# Design review: an antibody Fv against a Corallococcus YCII-related protein

The binder covered a surface made mostly of helices and loops on a YCII-related domain-containing protein from Corallococcus. The helices presented aromatic side chains among charged ones, while the loops offered nonpolar patches, further charges and exposed backbone.

Target sequence: MSTDGTYLAVFLSNKMSPRWRAWYAMSDDERRAKDEEGFSALRAWDEKHRDVIVYEGGPLGKTKRTSPDGVADVVNELTVFVVVRAPSHEAAAKLFENHPHFTIFPCDAVDVMPLLSGLPKA

Starting Fv: VH: EVQLVESGGGLVQPGGSLRLSCAASGFKLSEYEIHWVRQAPGKGLEWVASIVAEARLISYADSVKGRFTISADTSKNTAYLQMNSLRAEDTAVYYCARADITFLLLPNQPYELLYWGQGTLVTVSS VL: DIQMTQSPSSLSASVGDRVTITCRASQSDILDVAWYQQKPGKAPKLLIYSNDFLRSGVPSRFSGSRSGTDFTLTISSLQPEDFATYYCQQDSDTITFGQGTKVEIK

The two are predicted to dock like this:
Amino acid sequence: MSTDGTYLAVFLSNKMSPRWRAWYAMSDDERRAKDEEGFSALRAWDEKHRDVIVYEGGPLGKTKRTSPDGVADVVNELTVFVVVRAPSHEAAAKLFENHPHFTIFPCDAVDVMPLLSGLPKA
Amino acid sequence: EVQLVESGGGLVQPGGSLRLSCAASGFKLSEYEIHWVRQAPGKGLEWVASIVAEARLISYADSVKGRFTISADTSKNTAYLQMNSLRAEDTAVYYCARADITFLLLPNQPYELLYWGQGTLVTVSS
Amino acid sequence: DIQMTQSPSSLSASVGDRVTITCRASQSDILDVAWYQQKPGKAPKLLIYSNDFLRSGVPSRFSGSRSGTDFTLTISSLQPEDFATYYCQQDSDTITFGQGTKVEIK
């Protein structure tokens, strides 16, 4: 019997994507209605899956990138994260099918990756 | 209907203080990025500060850092800008504005400012 | 920090003219730009999201485009109500506005 693992889920959005283009084409009233529906659905999703949410996560703010060239301000597609427990990688990914970020809001994708063991002890 | 209404502007001497208010209606202020943007007479727009109250994220322009404090009272659905050590160059109309999108969707980018208040005039003069 | 250099700073044009306003970003990694219209004594009004997405209710004579670090607002046939000052705004890490372009109707 495999033990439940933990997985990092990171939502991804590209403002130039077709889903974001459709969002910006809506009227202000249509977007307001979507916001209201979406917030309600996000809260319901979180409540429904409370037992498997290991770390609530949340919005990811502005990005600083450290590289051999120093520290720079950059923009990337990483928007929101959560850490979940599931019996398999496939099961973890399936938790996010029909997520309100996709069905109501224009999020482009979610990447789900297992949290692997750390470095061996010294 | 989304509305933002600024208040608290007026005439103040250099070195003085004022507190501006931005009363929001038609949405939960805590769920959106709220900005202060100012415009000196005959000049362009200058971003001043922002707050996401629910996430406790606050940012300031370098020109006001250490002198201005942005805050929010979510029970009153109101944001504030406390302006201390005022200088003549702080003379401007101060606008409150809301981002086009909740921070839950694209929190890693400053977004377009969709709703604006009418502005409140701050005059710093001897 | 990212600077948005807007040109021209002002222009005069006749009703029916094609008007072009340009913003240049100081960095090539800017993803998009918004455009605002401001009439005297009023708050700015958002016209265009993300380079070229027209806000609902904005007349189709307004359009936006990008070429490299140059971002352009075009009014295809200037109308009397288009007398205003126009600002570009970048929305990457921080909010930076161009210095504005005042459009005067002859």

All structures and outcomes here were computed rather than measured, so each statement about binding is a prediction. Binder residues are marked heavy or light and numbered sequentially along each chain; unmarked residues belong to the target.

At the start, CDR-H3 lay across W20, F39, P59 and F105 and hydrogen-bonded to the target's loop backbone. CDR-H1 met D35, F39 and R43. CDR-L2 and the adjoining framework covered R21, Y24, D28 and R31, while CDR-L1 and CDR-L3 lay near K15, D73 and V75. Each variant was compared with the parent sequence, meaning the best design up to that point.

## 1. Light L54V

Light L54V left predicted affinity about where it was. The CDR-L2 leucine had only grazed Y24, and the shorter valine made no steady contact, so there was probably little to lose. The swap was not kept.

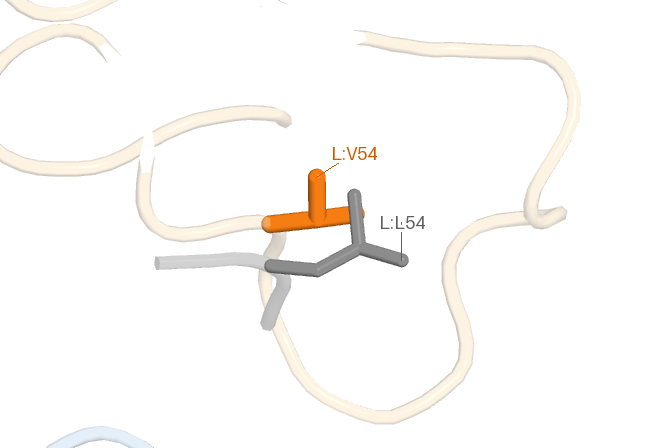
Light L54V is shown with the old side chain gray and the new one orange, and no target residue, blue in these close-ups, is near enough to appear. Only one of the repeated predictions is pictured each time, with dashes for its possible hydrogen bonds; the text counts only contacts that most of the models share.

## 2. Light D93S

With light D93S, the binder was predicted to grip about as tightly as the parent sequence. Serine removed a CDR-L3 negative charge from beside D73 and only brushed K62 and D73. Elsewhere, heavy Q109 and heavy P110 gained hydrogen bonds to N76 and K15, respectively. These apparently favorable changes brought no clear benefit, and the aspartate stayed.

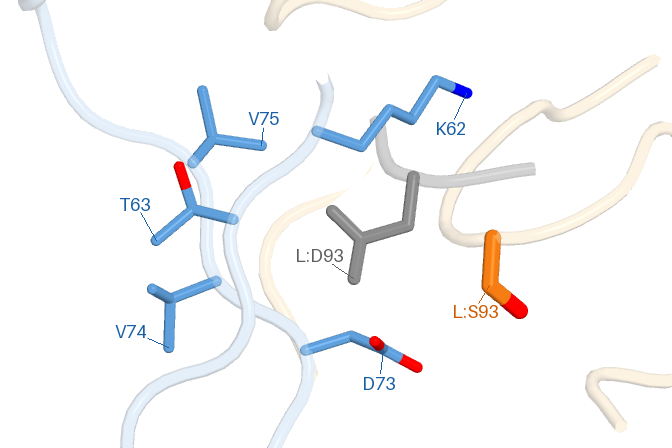
Light D93S is shown with target K62, T63, D73, V74 and V75.

## 3. Heavy P107L and light S92L

The variant pairing heavy P107L with light S92L outperformed the parent sequence in predicted binding. In CDR-H3, proline had rested against P59, L60 and T79, whereas leucine kept only the P59 contact. In CDR-L3, a serine without a steady partner became a leucine lying against D73 and V74. Heavy T102 also reached D35, and light L31 left V75.

Added nonpolar contact on the light chain and a less constrained CDR-H3 backbone were both plausible causes, but neither swap was tested alone. Both were carried forward.

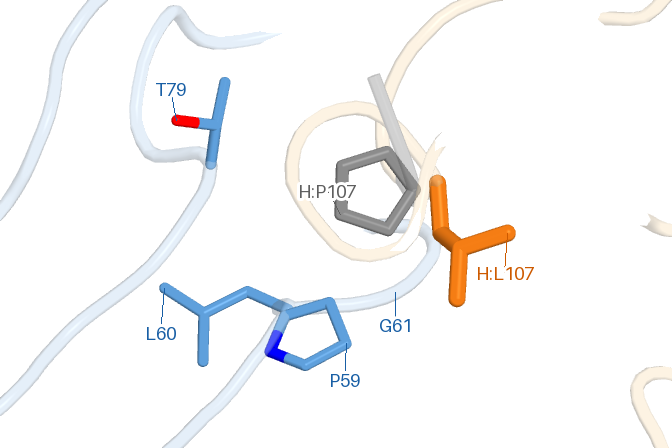
Heavy P107L is shown with target P59, L60, G61 and T79.

## 4. Light R55H

Light R55H made little difference to predicted affinity. The CDR-L2 arginine had formed a salt bridge with D28, which the shorter, mostly neutral histidine did not replace. Light Y49 also lost its hydrogen bond to R31 and heavy T102 left D35, while heavy L105 gained contact with W20. The contacts did not clearly explain why these losses were tolerated. Arginine was retained.

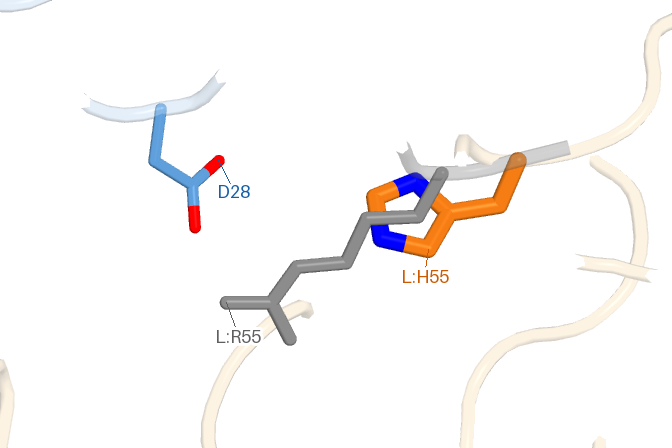
Light R55H is shown beside target D28.

## 5. Heavy F103A

Once heavy F103A was made, the expected grip was about that of the parent sequence. This CDR-H3 phenylalanine had met P59 in the starting design but had no steady contact in the current parent, and alanine just skimmed P59. The ring apparently contributed little here. The swap was set aside.

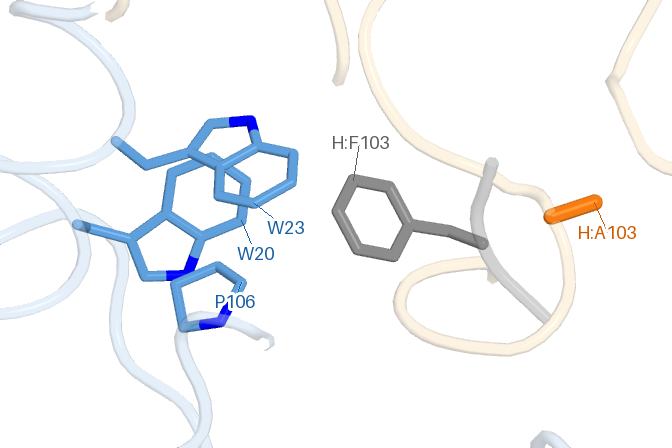
Heavy F103A is shown with target W20, W23 and P106.

## 6. Light D93E

The light D93E variant matched the parent sequence in predicted binding. By now this CDR-L3 aspartate had a backbone hydrogen bond to K62 and a salt bridge with K64, and it lay against the like-charged D73. Glutamate reproduced the whole arrangement, so its extra length appeared to alter neither attraction nor repulsion. It was not adopted.

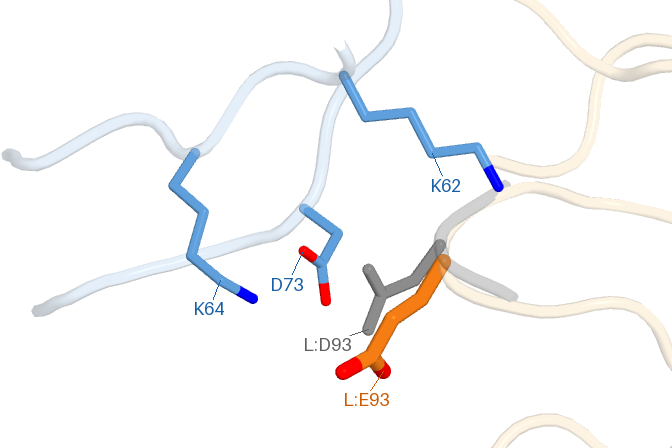
Light D93E is shown with target K62, K64 and D73.

## 7. Heavy L106G

Heavy L106G greatly improved predicted affinity. The CDR-H3 leucine had leaned on W20, while glycine made only glancing contact with P59, L60, T79 and V80. The gains appeared elsewhere: heavy Y32 met F39, heavy Q109 formed a backbone hydrogen bond to K62, and light L31 returned to V75. Heavy T102 lost D35, and light D93 lost its bond to K62.

Glycine takes up little room and permits backbone angles unfavorable for other residues, so it may have let the loop settle into a better fit. The swap was carried forward.

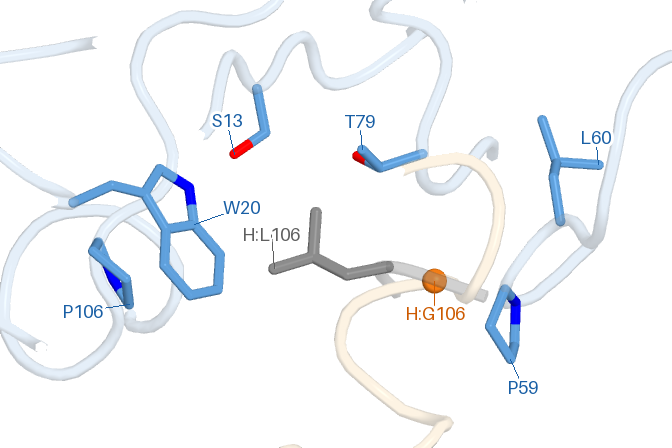
Heavy L106G is shown with target S13, W20, P59, L60, T79 and P106.

## 8. Heavy Q109W

With heavy Q109W, the binder was expected to hold about as tightly as the parent sequence. The CDR-H3 glutamine had touched K15 and hydrogen-bonded to K62 and the N76 backbone. Tryptophan instead spread against S13, K15 and W20, and light D93 regained its bond to K62. Broader packing may have balanced the lost polar contacts. Glutamine stayed.

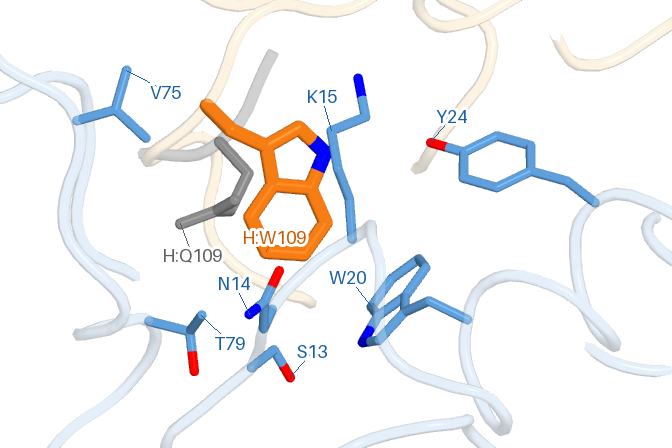
Heavy Q109W is shown with target residues including S13, K15, W20 and V75.

## 9. Heavy E31Y

The heavy E31Y variant surpassed the parent sequence in predicted binding. This CDR-H1 glutamate lay against F39, but its initial salt bridge with R43 was absent in the parent. Tyrosine kept the F39 contact and hydrogen-bonded to R43, its ring and hydroxyl plausibly suiting an aromatic patch beside an arginine. In addition, heavy L104 reached L42, heavy N108 hydrogen-bonded to N76, and heavy P110 met V75. The swap was carried forward.

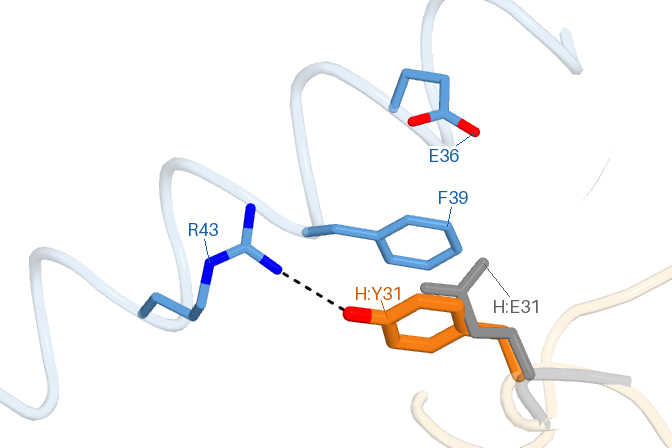
Heavy E31Y is shown with target E36, F39 and R43.

## 10. Heavy Y32E and heavy Y115W

Together, heavy Y32E and heavy Y115W sharply weakened predicted affinity. The CDR-H1 tyrosine had hydrogen-bonded to D35 and rested on F39, and glutamate did neither. In CDR-H3, tryptophan settled against D28, where tyrosine had only grazed D28 and R32.

Hydrogen bonds from heavy Y31 to R43 and heavy D100 to Y24 disappeared, and heavy T102 moved from F39 to D35. New CDR-H3 contacts with L78 and P106 did not compensate. Replacing a ring with a negative charge near D35 was a likely cause, although the pairing left this unproven. Both swaps were dropped.

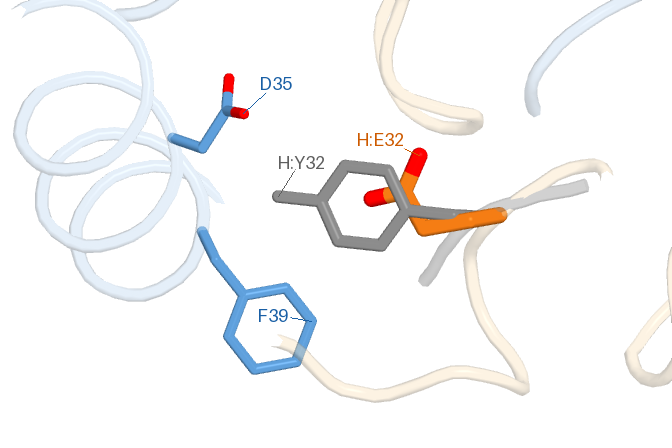
Heavy Y32E is shown with target D35 and F39.

## 11. Light F53Y

After light F53Y, the modelled grip was about as tight as that of the parent sequence. The CDR-L2 ring still lay against R21 and Y24, and tyrosine added a hydrogen bond to R21. Such bonds compete with water, which may be why it yielded no clear gain. Phenylalanine was retained.

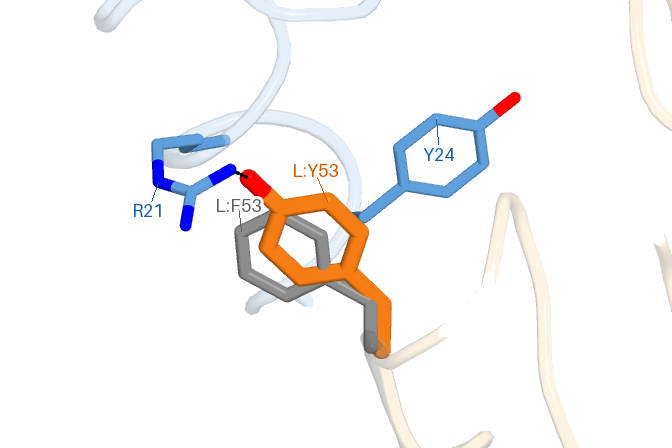
Light F53Y is shown with target R21 and Y24.

## 12. Heavy S30K and heavy Q109W

The variant combining heavy S30K and heavy Q109W was level with the parent sequence in predicted binding. Neither serine nor lysine at the CDR-H1 position engaged the target steadily. In CDR-H3, tryptophan kept K15 and exchanged glutamine's V75 contact and N76 bond for packing against S13, W20 and T79.

Heavy L107 gained a backbone bond with K62, and heavy E112 a salt bridge with K15. Meanwhile, heavy T102 lost F105, heavy L104 lost L42, and heavy N108 lost its backbone bond with L60. The loop seemed to trade comparable contacts, and neither swap was kept.

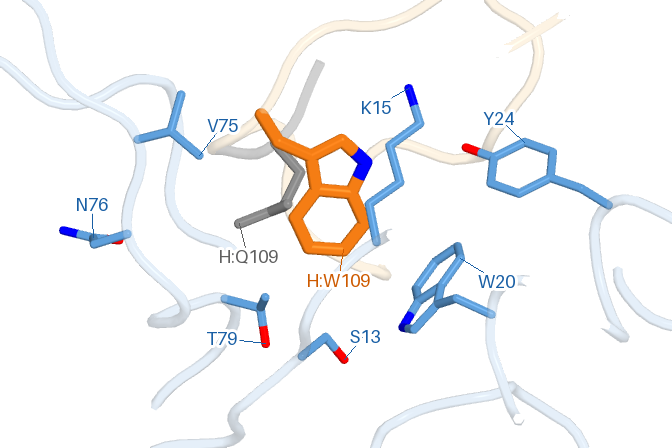
Heavy Q109W is shown with target residues including S13, K15, W20, N76 and T79.

## 13. Light L31M and light D52L

Light L31M with light D52L left predicted affinity essentially unchanged. Methionine preserved the nonpolar CDR-L1 contact with V75. In CDR-L2, leucine gave up aspartate's salt bridge with R21 and merely brushed M16, while heavy D100 lost its bond to Y24. The salt bridge looked dispensable, unless methionine offset its loss. Neither swap was adopted.

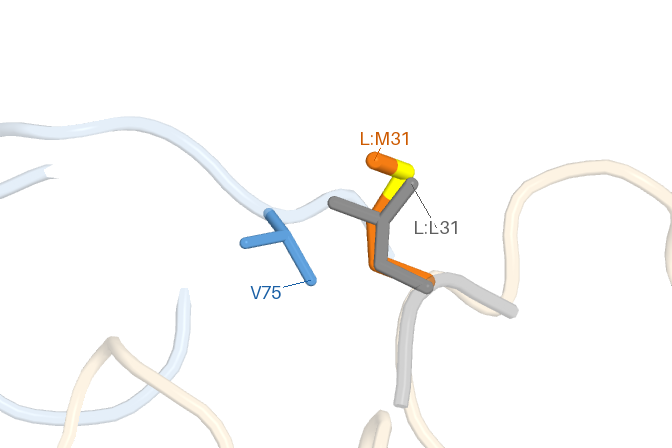
Light L31M is shown beside target V75.

## 14. Heavy L105I and light D52E

Once heavy L105I and light D52E were made, the binder was predicted to grip much as the parent sequence did. The CDR-H3 isoleucine kept F105 and added P106, whereas the CDR-L2 glutamate reduced the R21 salt bridge to a faint contact.

Light D32 gained a salt bridge with K15, light Y49 packed against R31, and light S50 met Y24. CDR-H3 lost hydrogen bonds to Y24 and N76 and a contact with D28. These shifts may have cancelled out, and the parent sequence stood.

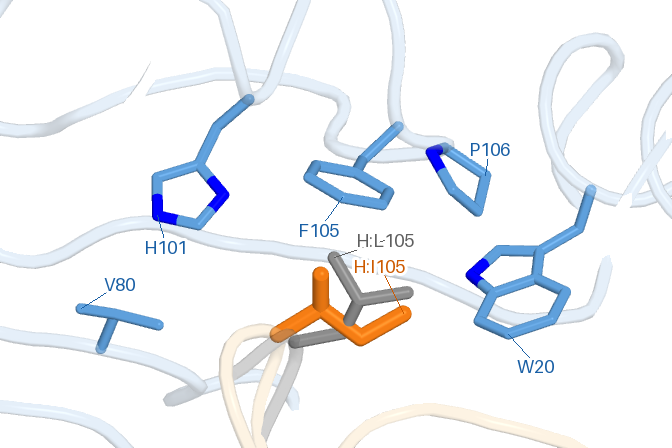
Heavy L105I is shown with target W20, V80, H101, F105 and P106.

## 15. Light D52E and light F53T

The variant with light D52E and light F53T matched the parent sequence in predicted binding. This time glutamate preserved the salt bridge with R21, while the small threonine scarcely reached R21 and Y24, which phenylalanine had covered. That tolerance suggested that the CDR-L2 ring was not essential. Neither swap was kept.

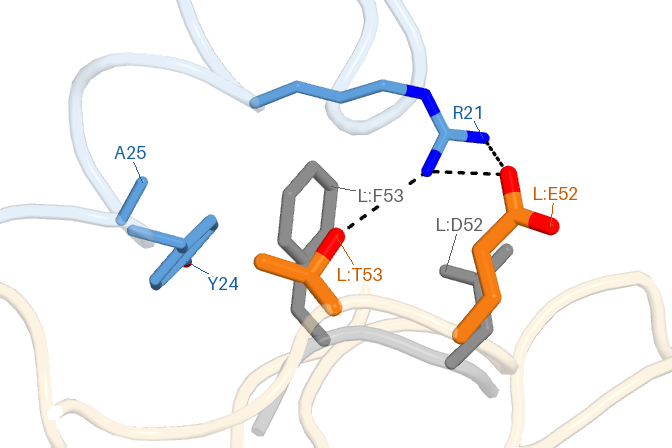
Light F53T and light D52E are shown with target R21, Y24 and A25.

## 16. Heavy Y31F and light L92E

Heavy Y31F with light L92E weakened predicted affinity. In CDR-H1, phenylalanine stayed against F39 but lacked the hydroxyl that had bonded to R43. In CDR-L3, leucine's packing against D73 and V74 gave way to glutamate's marginal contacts with K62, D73, V74 and V75. Heavy L104 also lost L42. The missing bond, the looser packing or an acid near D73 could each have contributed. Both swaps were dropped.

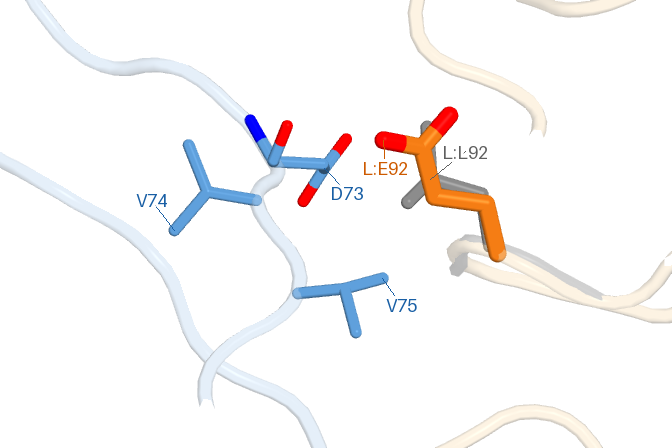
Light L92E is shown with target D73, V74 and V75.

## What the target wants from a binder

The best design came from variant 9 and carried heavy E31Y, heavy L106G, heavy P107L and light S92L. Its predicted binding was far better than that of the starting Fv, and its interface was modelled with confidence.

Final Fv: VH: EVQLVESGGGLVQPGGSLRLSCAASGFKLSYYEIHWVRQAPGKGLEWVASIVAEARLISYADSVKGRFTISADTSKNTAYLQMNSLRAEDTAVYYCARADITFLLGLNQPYELLYWGQGTLVTVSS VL: DIQMTQSPSSLSASVGDRVTITCRASQSDILDVAWYQQKPGKAPKLLIYSNDFLRSGVPSRFSGSRSGTDFTLTISSLQPEDFATYYCQQDLDTITFGQGTKVEIK

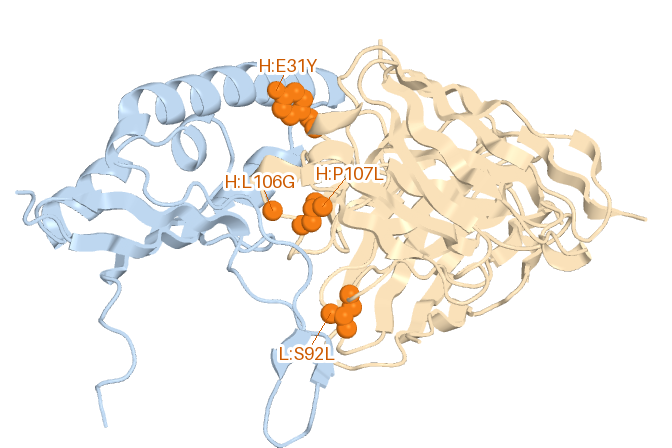
The final complex is shown with the target pale blue, the binder pale orange and the side chains that differ from the start as orange spheres.

On the helix bearing D35, F39 and R43, the predictions favored tyrosines at heavy 31 and heavy 32, each supplying a ring and a hydrogen bond. In CDR-H3, they strongly favored glycine over leucine at heavy 106, probably for room or backbone freedom. Leucines at heavy 107 and light 92 were favored as a pair.

The rest of CDR-H3 carried much of the modelled interface. Heavy I101, heavy L104 and heavy L105 placed nonpolar side chains on W20, F39, L42 and F105, while heavy N108 bonded to the backbone of L60, N76 and L78. Of these binder residues, only heavy L105 was varied, and conservatively, so their importance was inferred from contacts.

The predictions were largely indifferent to the CDR-L2 swaps, to serine or glutamate at light 93 and to extra bulk at heavy 109. They disfavored both variants that replaced a packed side chain with glutamate near a target aspartate, at heavy 32 and light 92, although each included a second swap. Overall, they favored hydroxyl-bearing rings beside F39, glycine within an otherwise well-packed CDR-H3, and a nonpolar side chain against D73 and V74.